Mutating a minibinder against phosphoribosyl-AMP cyclohydrolase

The target is phosphoribosyl-AMP cyclohydrolase from Rhodospirillales.

Target sequence: MVKSASPAPEWTPPGAIVIEEALAALQFDGQGLIPAVAQDATDGRVLMLAWMNRDAVRATLESGRVTYWSRSRGALWRKGDTSGHTQTLVDFRIDCDGDSILLQVAQVGAACHTNRHTCFYRSLGPDEWVEIVGPDVKP

Starting binder sequence: HLPSEEEMLHRLGILVEQATDALDKAHSPEEEERIMAELREKLNALAGKNPDAFEKAVKRELEMMKEKGYDKGPFFKRFKEMAEEVVRKHLQ

Structure prediction before any mutation:
């Protein structure tokens, strides 16, 4: 029996009743959307903020692949299907009022369209904004 | 090396994903226009590398977007018009 480091987290989809209970606990806004924060399950870094509708939440819970609502696409958008920079769900949490979601994910590659691991790469310094995370520029 | 049709398609898909992700986060028409202008510049740069492969990649990307239902969103029409214009510019 060998265990070197914690294995990659795996998502076990909840049963259909539990999924419907989770959806009922959420407070979607007037456009049917709820904000979701993605957090790297490995190191705790906050990766990005995006929005989900009810169908996106259901798809995420059922598949373990994080899926957002994309207004520009007019459709569900499963993160990483094109780029390979996927987000695999490790844990699904909601805030105290159920009006925001915390997605703990196993992130492959860059979560940000700027090719950075996190979208939160600018920090406000005393005199100026400072970039604290560079692009993943490996060839 | 001239980029192959497959390499073009992959790069084009990334550009589309980057633009749509940025548009989803945009909060003004001015920001949206800046994002679209940047996309146009990137499409021109890509097309210049191999116009014939770019044209084929655009046709395939548009088909893939329709399969995903993206033709119902506001980005599709603008992208199609822009990409076809870029194709015409480089193939003359």
């Amino acid at each position: 029996m060998v265990k070197s480091a914690s294995p990659a987290p795996e998502w076990t989809p909840p049963g259909a009743i539990v999924i419907e209970e989770a959806l009922a606990a959420l407070q979607f806004d007037g456009q049917g959307l709820i904000p979701a924060v993605a957090q790297d399950a490995t190191d705790g870094r906050v990766l990005m903020l995006a929005w989900m509708n009810r169908d996106a939440v259901r798809a995420t819970l059922e598949s373990g692949r994080v899926t957002y609502w994309s207004r520009s696409r007019g459709a569900l958008w499963r993160k990483g299907d094109t780029s390979g920079h996927t987000q695999t769900l490790v844990d699904f949490r909601i805030d105290c009022d159920g009006d925001s979601i915390l997605l703990q994910v196993a992130q492959v590659g860059a979560a940000c369209h700027t090719n950075r691991h996190t979208c939160f790469y600018r920090s406000l310094g005393p005199d100026e904004w400072v970039e604290i995370v560079g692009p993943d520029v490996k060839p | 090396h001239l980029p192959s049709e497959e390499e073009m398609l992959h790069r084009l898909g990334i550009l589309v994903e980057q633009a749509t992700d940025a548009l989803d986060k945009a909060h003004s028409p001015e920001e949206e226009e800046r994002i679209m202008a940047e996309l146009r510049e990137k499409l021109n740069a890509l097309a210049g590398k191999n116009p014939d492969a770019f044209e084929k990649a655009v046709k395939r990307e548009l088909e893939m977007m329709k399969e995903k239902g993206y033709d119902k969103g506001p980005f599709f029409k603008r992208f199609k018009e822009m990409a076809e214009e870029v194709v015409r510019k480089h193939l003359q």

All structures and binding outcomes here are computational predictions, and none has been measured.

The first design carries A26Y, in the loop after the binder's first helix, where the backbone of A26 hydrogen bonds to the target's R71. It scores about level with the starting design, which remains the baseline. The tyrosine finds no lasting contact, and the target's R71 also loses its hydrogen bond with the binder's L23 and its salt bridge with the binder's E32. Those links to R71 appear to be expendable.

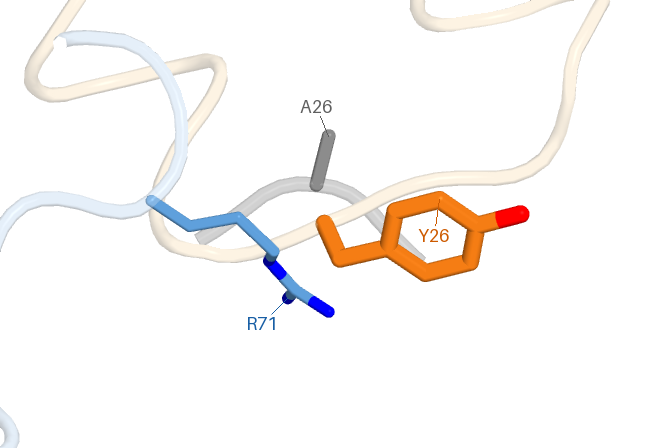
A26Y is shown near the target's R71, with the old side chain in gray, the new one in orange and target residues in blue. Only one of the repeated predictions is pictured each time, with dashes for its possible hydrogen bonds; the text counts only contacts that most of the models share.

Y70F removes the hydroxyl from a binder loop tyrosine that rests against the target's R73 and A75. The model sees no real difference, and the baseline stands. Phenylalanine touches the same residues, which suggests that the ring does the work and the hydroxyl adds little.

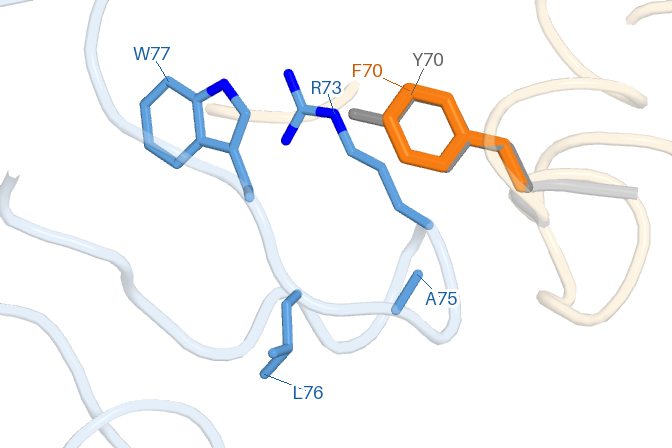
Y70F is shown with the target's R73, A75, L76 and W77.

Y70L replaces that same ring, lying against the target's R73 and A75, with a branched aliphatic side chain. This design scores below the baseline and is dropped. Leucine reaches R73 but not A75. Elsewhere, the binder's T20 stops nestling against the target's S72, while its D21 comes against the target's W77. Hydrophobicity alone seems insufficient, perhaps because a flat ring lies along an arginine better than leucine can.

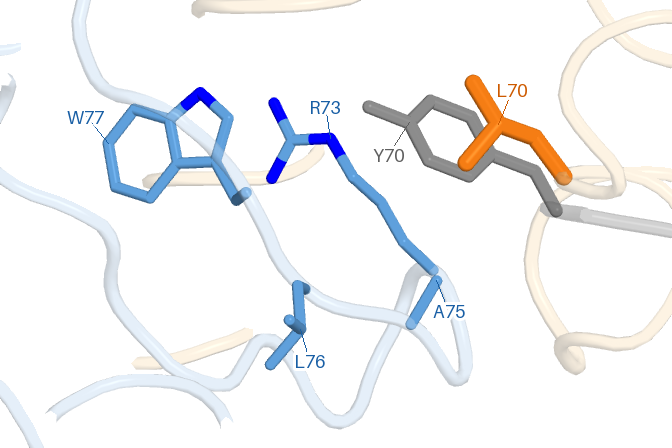
Y70L is shown with the target's R73, A75, L76 and W77.

Q18R changes a first-helix glutamine that leans on the target's H113 and hydrogen bonds to its backbone. By the model, the design is about as likely to bind as the baseline, and the mutation is not kept. Arginine only grazes H113, so the glutamine's contacts were probably contributing little.

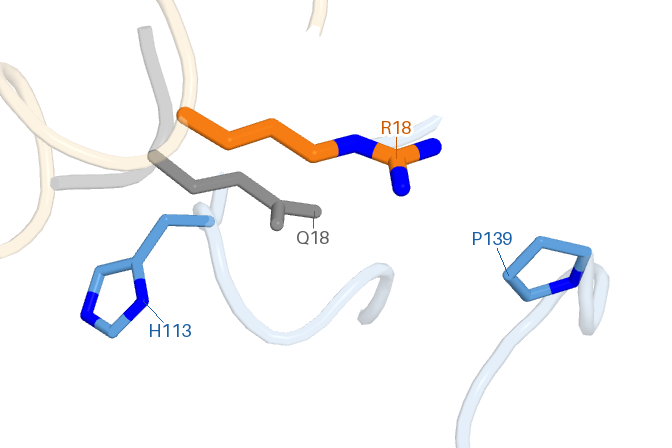
Q18R is shown with the target's H113 and P139.

The next design combines E17A, Y70W and F75E. In the binder's first helix, E17 hydrogen bonds to the target's W77 and S83 and lies against W77. The binder's Y70 covers the target's R73 and A75, and its loop residue F75 touches the target's S72, with a hydrogen bond between their backbones. The result scores far below the baseline and is discarded. The model cannot place this binder reliably, so there are no new contacts to read. Losing the glutamate's hydrogen bonds or swapping a ring for a charge could each be costly, but this design cannot separate the mutations.

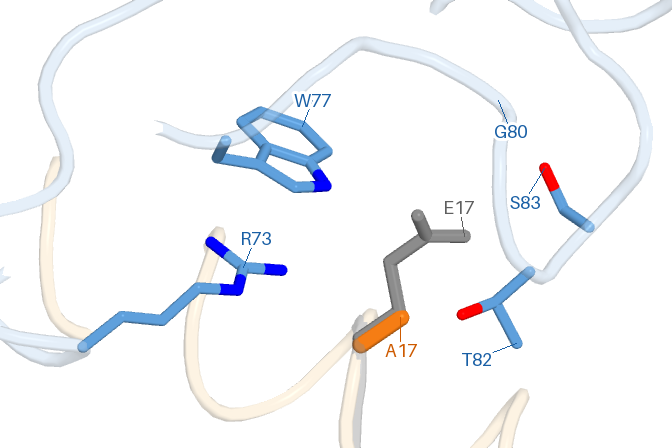
E17A is shown on the earlier design's pose, with the target's R73, W77, G80, T82 and S83.

G73T adds a side chain to a binder loop glycine that only skims the target's S72, R73 and G74. The model rates it less likely to bind, so glycine stays. Threonine touches the target's S72 and R73 and hydrogen bonds to the S72 backbone, and the binder's D21 gains contact with the target's W77. However, the binder's L23 and P74 lose their contact with S72, and its F75 loses the backbone hydrogen bond. A branched side chain may distort a loop that relies on glycine's flexibility, so that a local gain costs the neighbors their fit.

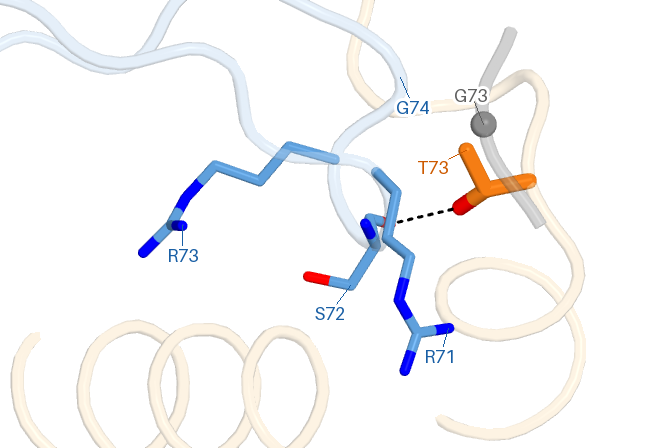
G73T is shown with the target's R71, S72, R73 and G74.

E17Q, A26L and E32A are made together. The binder's E17 hydrogen bonds to the target's W77 and S83, while the backbone of A26 and the charge of E32, in the second helix, engage the target's R71. This combination falls far below the baseline and is set aside, with no dependable predicted arrangement of the complex. Since the A26Y design shed those R71 links without penalty, suspicion falls on the lost charge at position 17, though that mutation is not isolated.

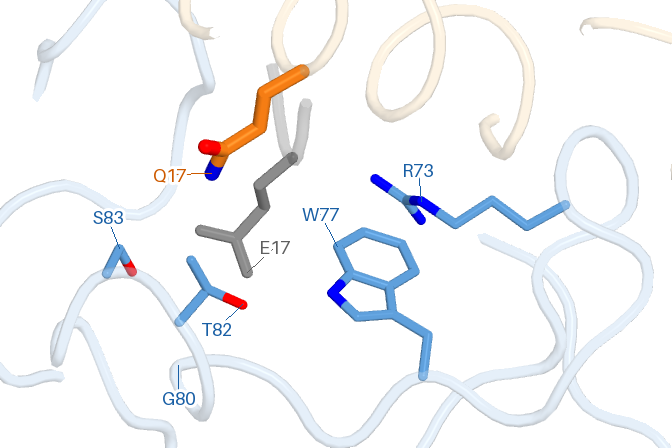
E17Q is shown with the target's R73, W77, G80, T82 and S83.

L23Y enlarges a residue near the end of the binder's first helix that touches the target's S72 and hydrogen bonds through its backbone to R71. The design scores on a par with the baseline, which is retained. Tyrosine makes the same contacts, although the binder's A26 loses its hydrogen bond to R71. The ring finds no new partner, which may be why the extra bulk earns nothing.

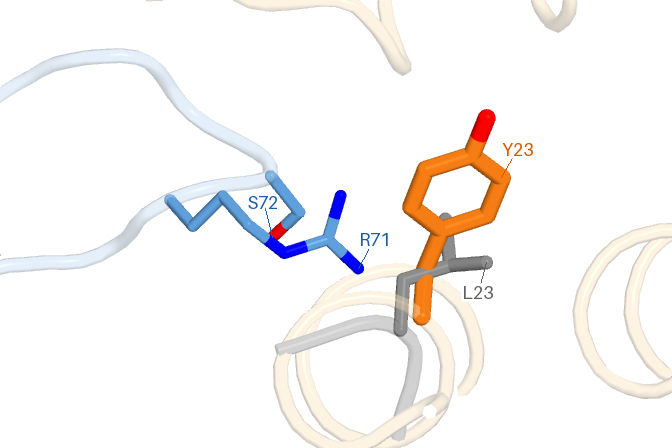
L23Y is shown with the target's R71 and S72.

E17K, on its own, reverses the charge of the binder glutamate that hydrogen bonds to the target's W77 and S83. By the model this design is far less likely to bind, and it is rejected. No trustworthy complex emerges. Lysine cannot accept hydrogen bonds as a carboxylate does, and it brings positive charge toward a target loop containing R73 and K79. Either could explain why one mutation matters so much.

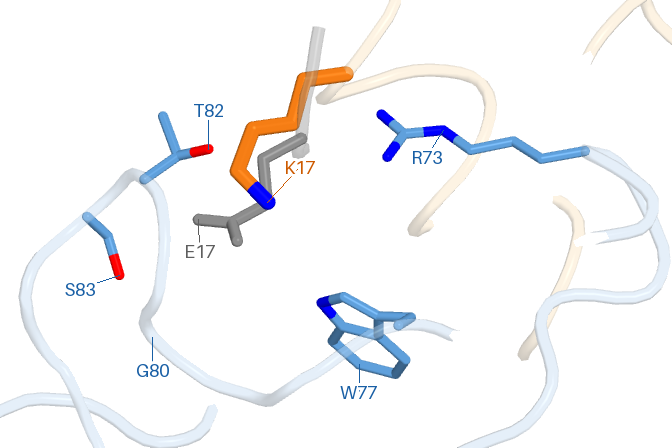
E17K is shown with the target's R73, W77, G80, T82 and S83.

Q18F puts an aromatic ring in place of the binder glutamine that touches the target's H113 and hydrogen bonds to its backbone. It scores above the baseline and becomes the new one. Phenylalanine sits against H113 without the hydrogen bond, and the salt bridge from the binder's E32 to the target's R71 disappears. Taken with the neutral result for arginine, this suggests that the histidine offers a surface for a ring to cover, and that covering it is worth more than a polar contact.

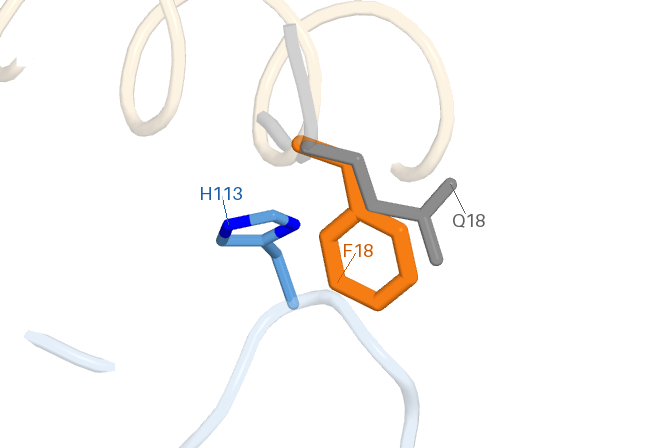
Q18F is shown with the target's H113.

Another design brings together D24I, Y70W and P74K. The binder's D24, in the first helix, hydrogen bonds to the target's S70 and S72 and to the backbone of R71 and S72. The binder's Y70 lies on the target's R73 and A75, and its loop residue P74 meets the target's S72. The design lands far below the baseline and goes no further, and the model is unsure where it would sit. Isoleucine cannot reproduce the aspartate's side-chain hydrogen bonds, a plausible cause, but replacing the proline could also unsettle the binder's loop.

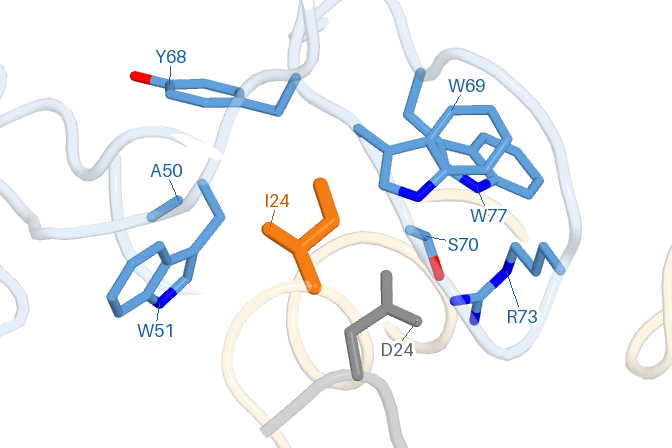
D24I is shown with nearby target residues, including W69, S70, R73 and W77.

T20Y changes a first-helix threonine that touches the target's S72 and R73, hydrogen bonds to R73, and bonds to S72 through its own backbone. The model finds this design more likely to bind, and it takes over as the baseline. Tyrosine gives up the hydrogen bond to R73 but keeps the other contacts. The binder's E17 gains a backbone hydrogen bond to R73, while its F75 loses the one to S72. A broad ring may cover the arginine better than threonine does, though the contacts alone do not settle the reason.

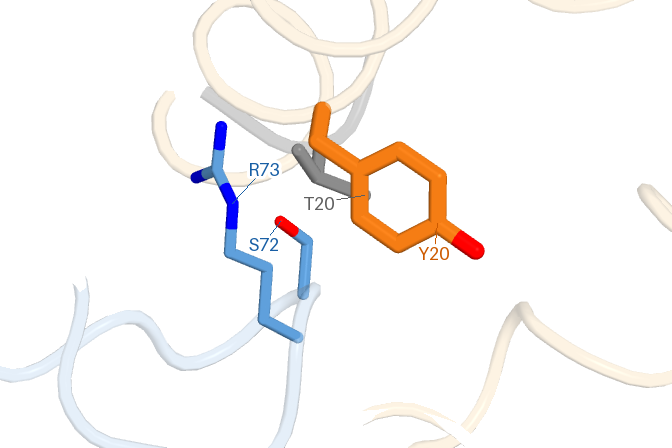
T20Y is shown with the target's S72 and R73.

H10Y alters a residue early in the binder's first helix, barely within reach of the target's T82 and S83. The prediction is essentially unchanged, and histidine stays. Tyrosine is just as marginal a contact, so this position is probably too peripheral for the swap to matter.

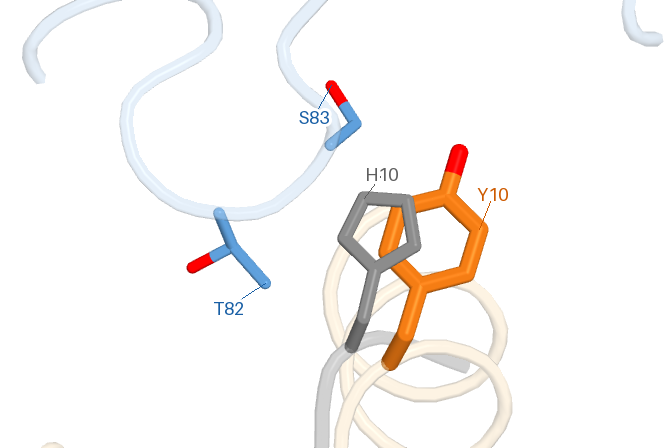
H10Y is shown with the target's T82 and S83.

Y70W, made alone, enlarges the binder ring that rests on the target's R73 and A75. It scores neither clearly above nor below the baseline and is not adopted. Tryptophan keeps R73 and loses A75, while the binder's K25 picks up contact with the target's H113 and a hydrogen bond to the backbone of its L49. Leucine also lost A75 but fared worse, so a ring against R73 seems to be what counts. This result also makes Y70W an unlikely sole cause of the earlier drops in designs containing it.

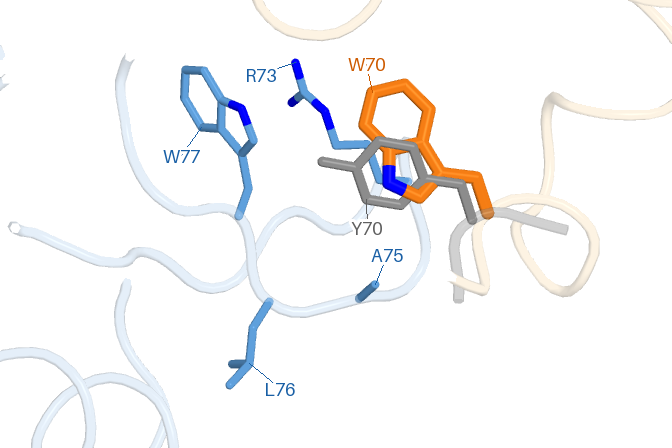
Y70W is shown with the target's R73, A75, L76 and W77.

I14V, K68F and Y70W come as a set. The binder's I14, in the first helix, touches the target's S83; its K68, in the third helix, brushes the target's A75, D81 and T82; and its Y70 meets the target's R73 and A75. The design scores above the baseline, and all three mutations are carried forward. Valine contacts the target's S83 and H85, phenylalanine settles against D81, and tryptophan now spans R73, W77 and T82. The backbone of the binder's G13 hydrogen bonds to T82. The binder's E17 loses its hydrogen bonds involving its own backbone with R73 and the backbone of S83, but lies against the target's K79 in a new salt bridge. The set seems to fit the target's loop from K79 to H85 more closely. Tryptophan alone gave no gain, and the other mutations are never tested singly, so the credit belongs to the combination.

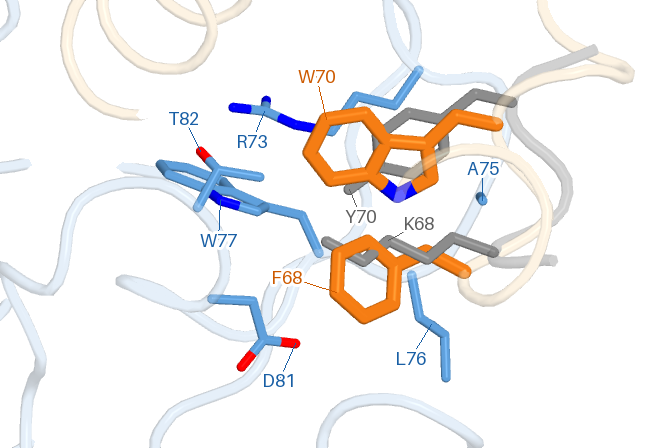
Y70W and K68F are shown with the target's R73, A75, L76, W77, D81 and T82.

W70E puts an acid in place of the binder tryptophan that spans the target's R73, W77 and T82. It scores far below the baseline, so tryptophan stays. Glutamate touches R73 and forms a salt bridge with it, but reaches neither W77 nor T82. The binder's D21 and D24 lose their own salt bridges to R73, and its E17 no longer lies along the target's K79. The new charge may merely compete for an arginine that already has partners, while giving up the ring's broad contact.

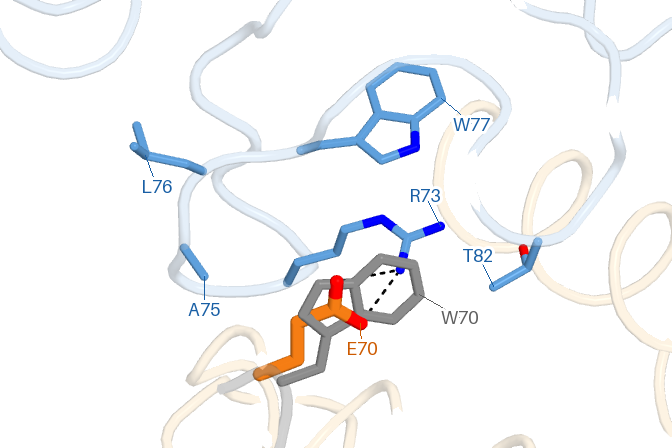
W70E is shown with the target's R73, A75, L76, W77 and T82.

E17K is now made in the current baseline, where the binder's glutamate lies among the target's W77, K79 and S83, pairs with the charge of K79, and hydrogen bonds to S83 and the G80 backbone. Once again the model rates the design far less likely to bind and offers no reliable placement, and it is dropped. A lysine here would probably face the like charge of K79, and the gains elsewhere do not compensate.

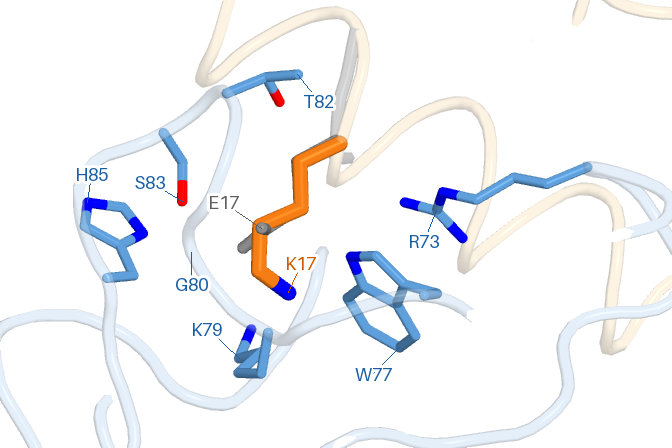
E17K is shown on the earlier design's pose, with the target's W77, K79, G80 and S83 among the residues drawn.

W70Q swaps the binder tryptophan, in contact with the target's R73, W77 and T82, for a neutral polar residue. This design comes out far below the baseline and is not kept. Glutamine touches only R73, and the binder's E17 again stops lying along the target's K79. Since the drop occurs without an added charge, the missing ring is the likelier explanation for both this result and that of W70E.

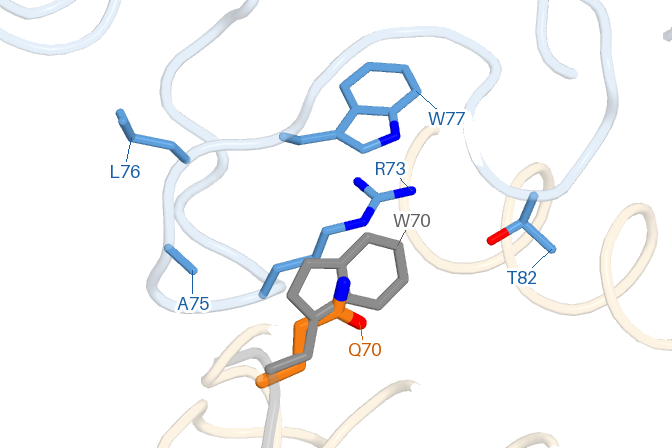
W70Q is shown with the target's R73, A75, L76, W77 and T82.

The best design overall carries I14V, Q18F, T20Y, K68F and Y70W. It scores far above the starting design, and the model is confident in its interface.

Final binder sequence: HLPSEEEMLHRLGVLVEFAYDALDKAHSPEEEERIMAELREKLNALAGKNPDAFEKAVKRELEMMKEFGWDKGPFFKRFKEMAEEVVRKHLQ

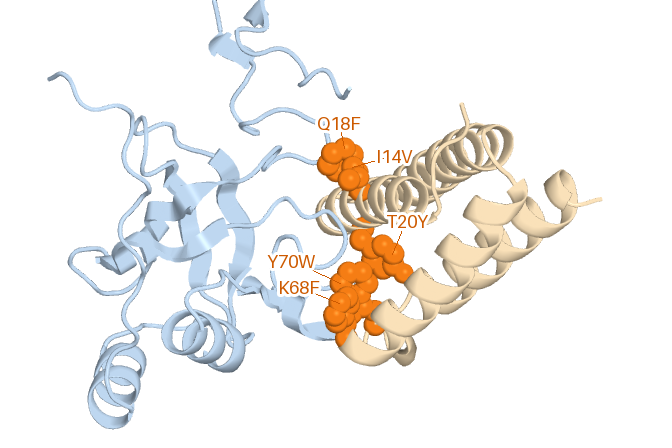
The whole final complex is shown with the target in pale blue, the binder in pale orange and the side chains that differ from the start as orange spheres.

The predictions favor a binder whose first helix presents acids and aromatic rings to the target's stretch from S70 to H85 and to its H113. The clearest need is at binder position 17, where glutamate engages the target's W77, K79, G80 and S83; every design that replaces it scores far lower. Aspartate at binder position 24 also looks worth keeping for its bonds to the target's S70 through R73, although it is only changed in combination.

Rings are favored at binder position 18, against the target's H85, H113 and N115; at position 20, against S72 and R73; and at position 70, against R73. Tyrosine, phenylalanine and tryptophan all serve at position 70, with tryptophan reaching the target's W77 and T82 when accompanied by the binder's V14 and F68. Tyrosine at binder position 10, 23 or 26 brings no predicted gain, so a ring seems to help only where it has a target surface to cover.

The predictions argue against a positive charge at binder position 17, against leucine, glutamate or glutamine at position 70, and against threonine in place of the binder's G73. They also caution against valuing a hydrogen bond or salt bridge for its own sake, since designs that gain one can score lower and designs that give one up can score higher.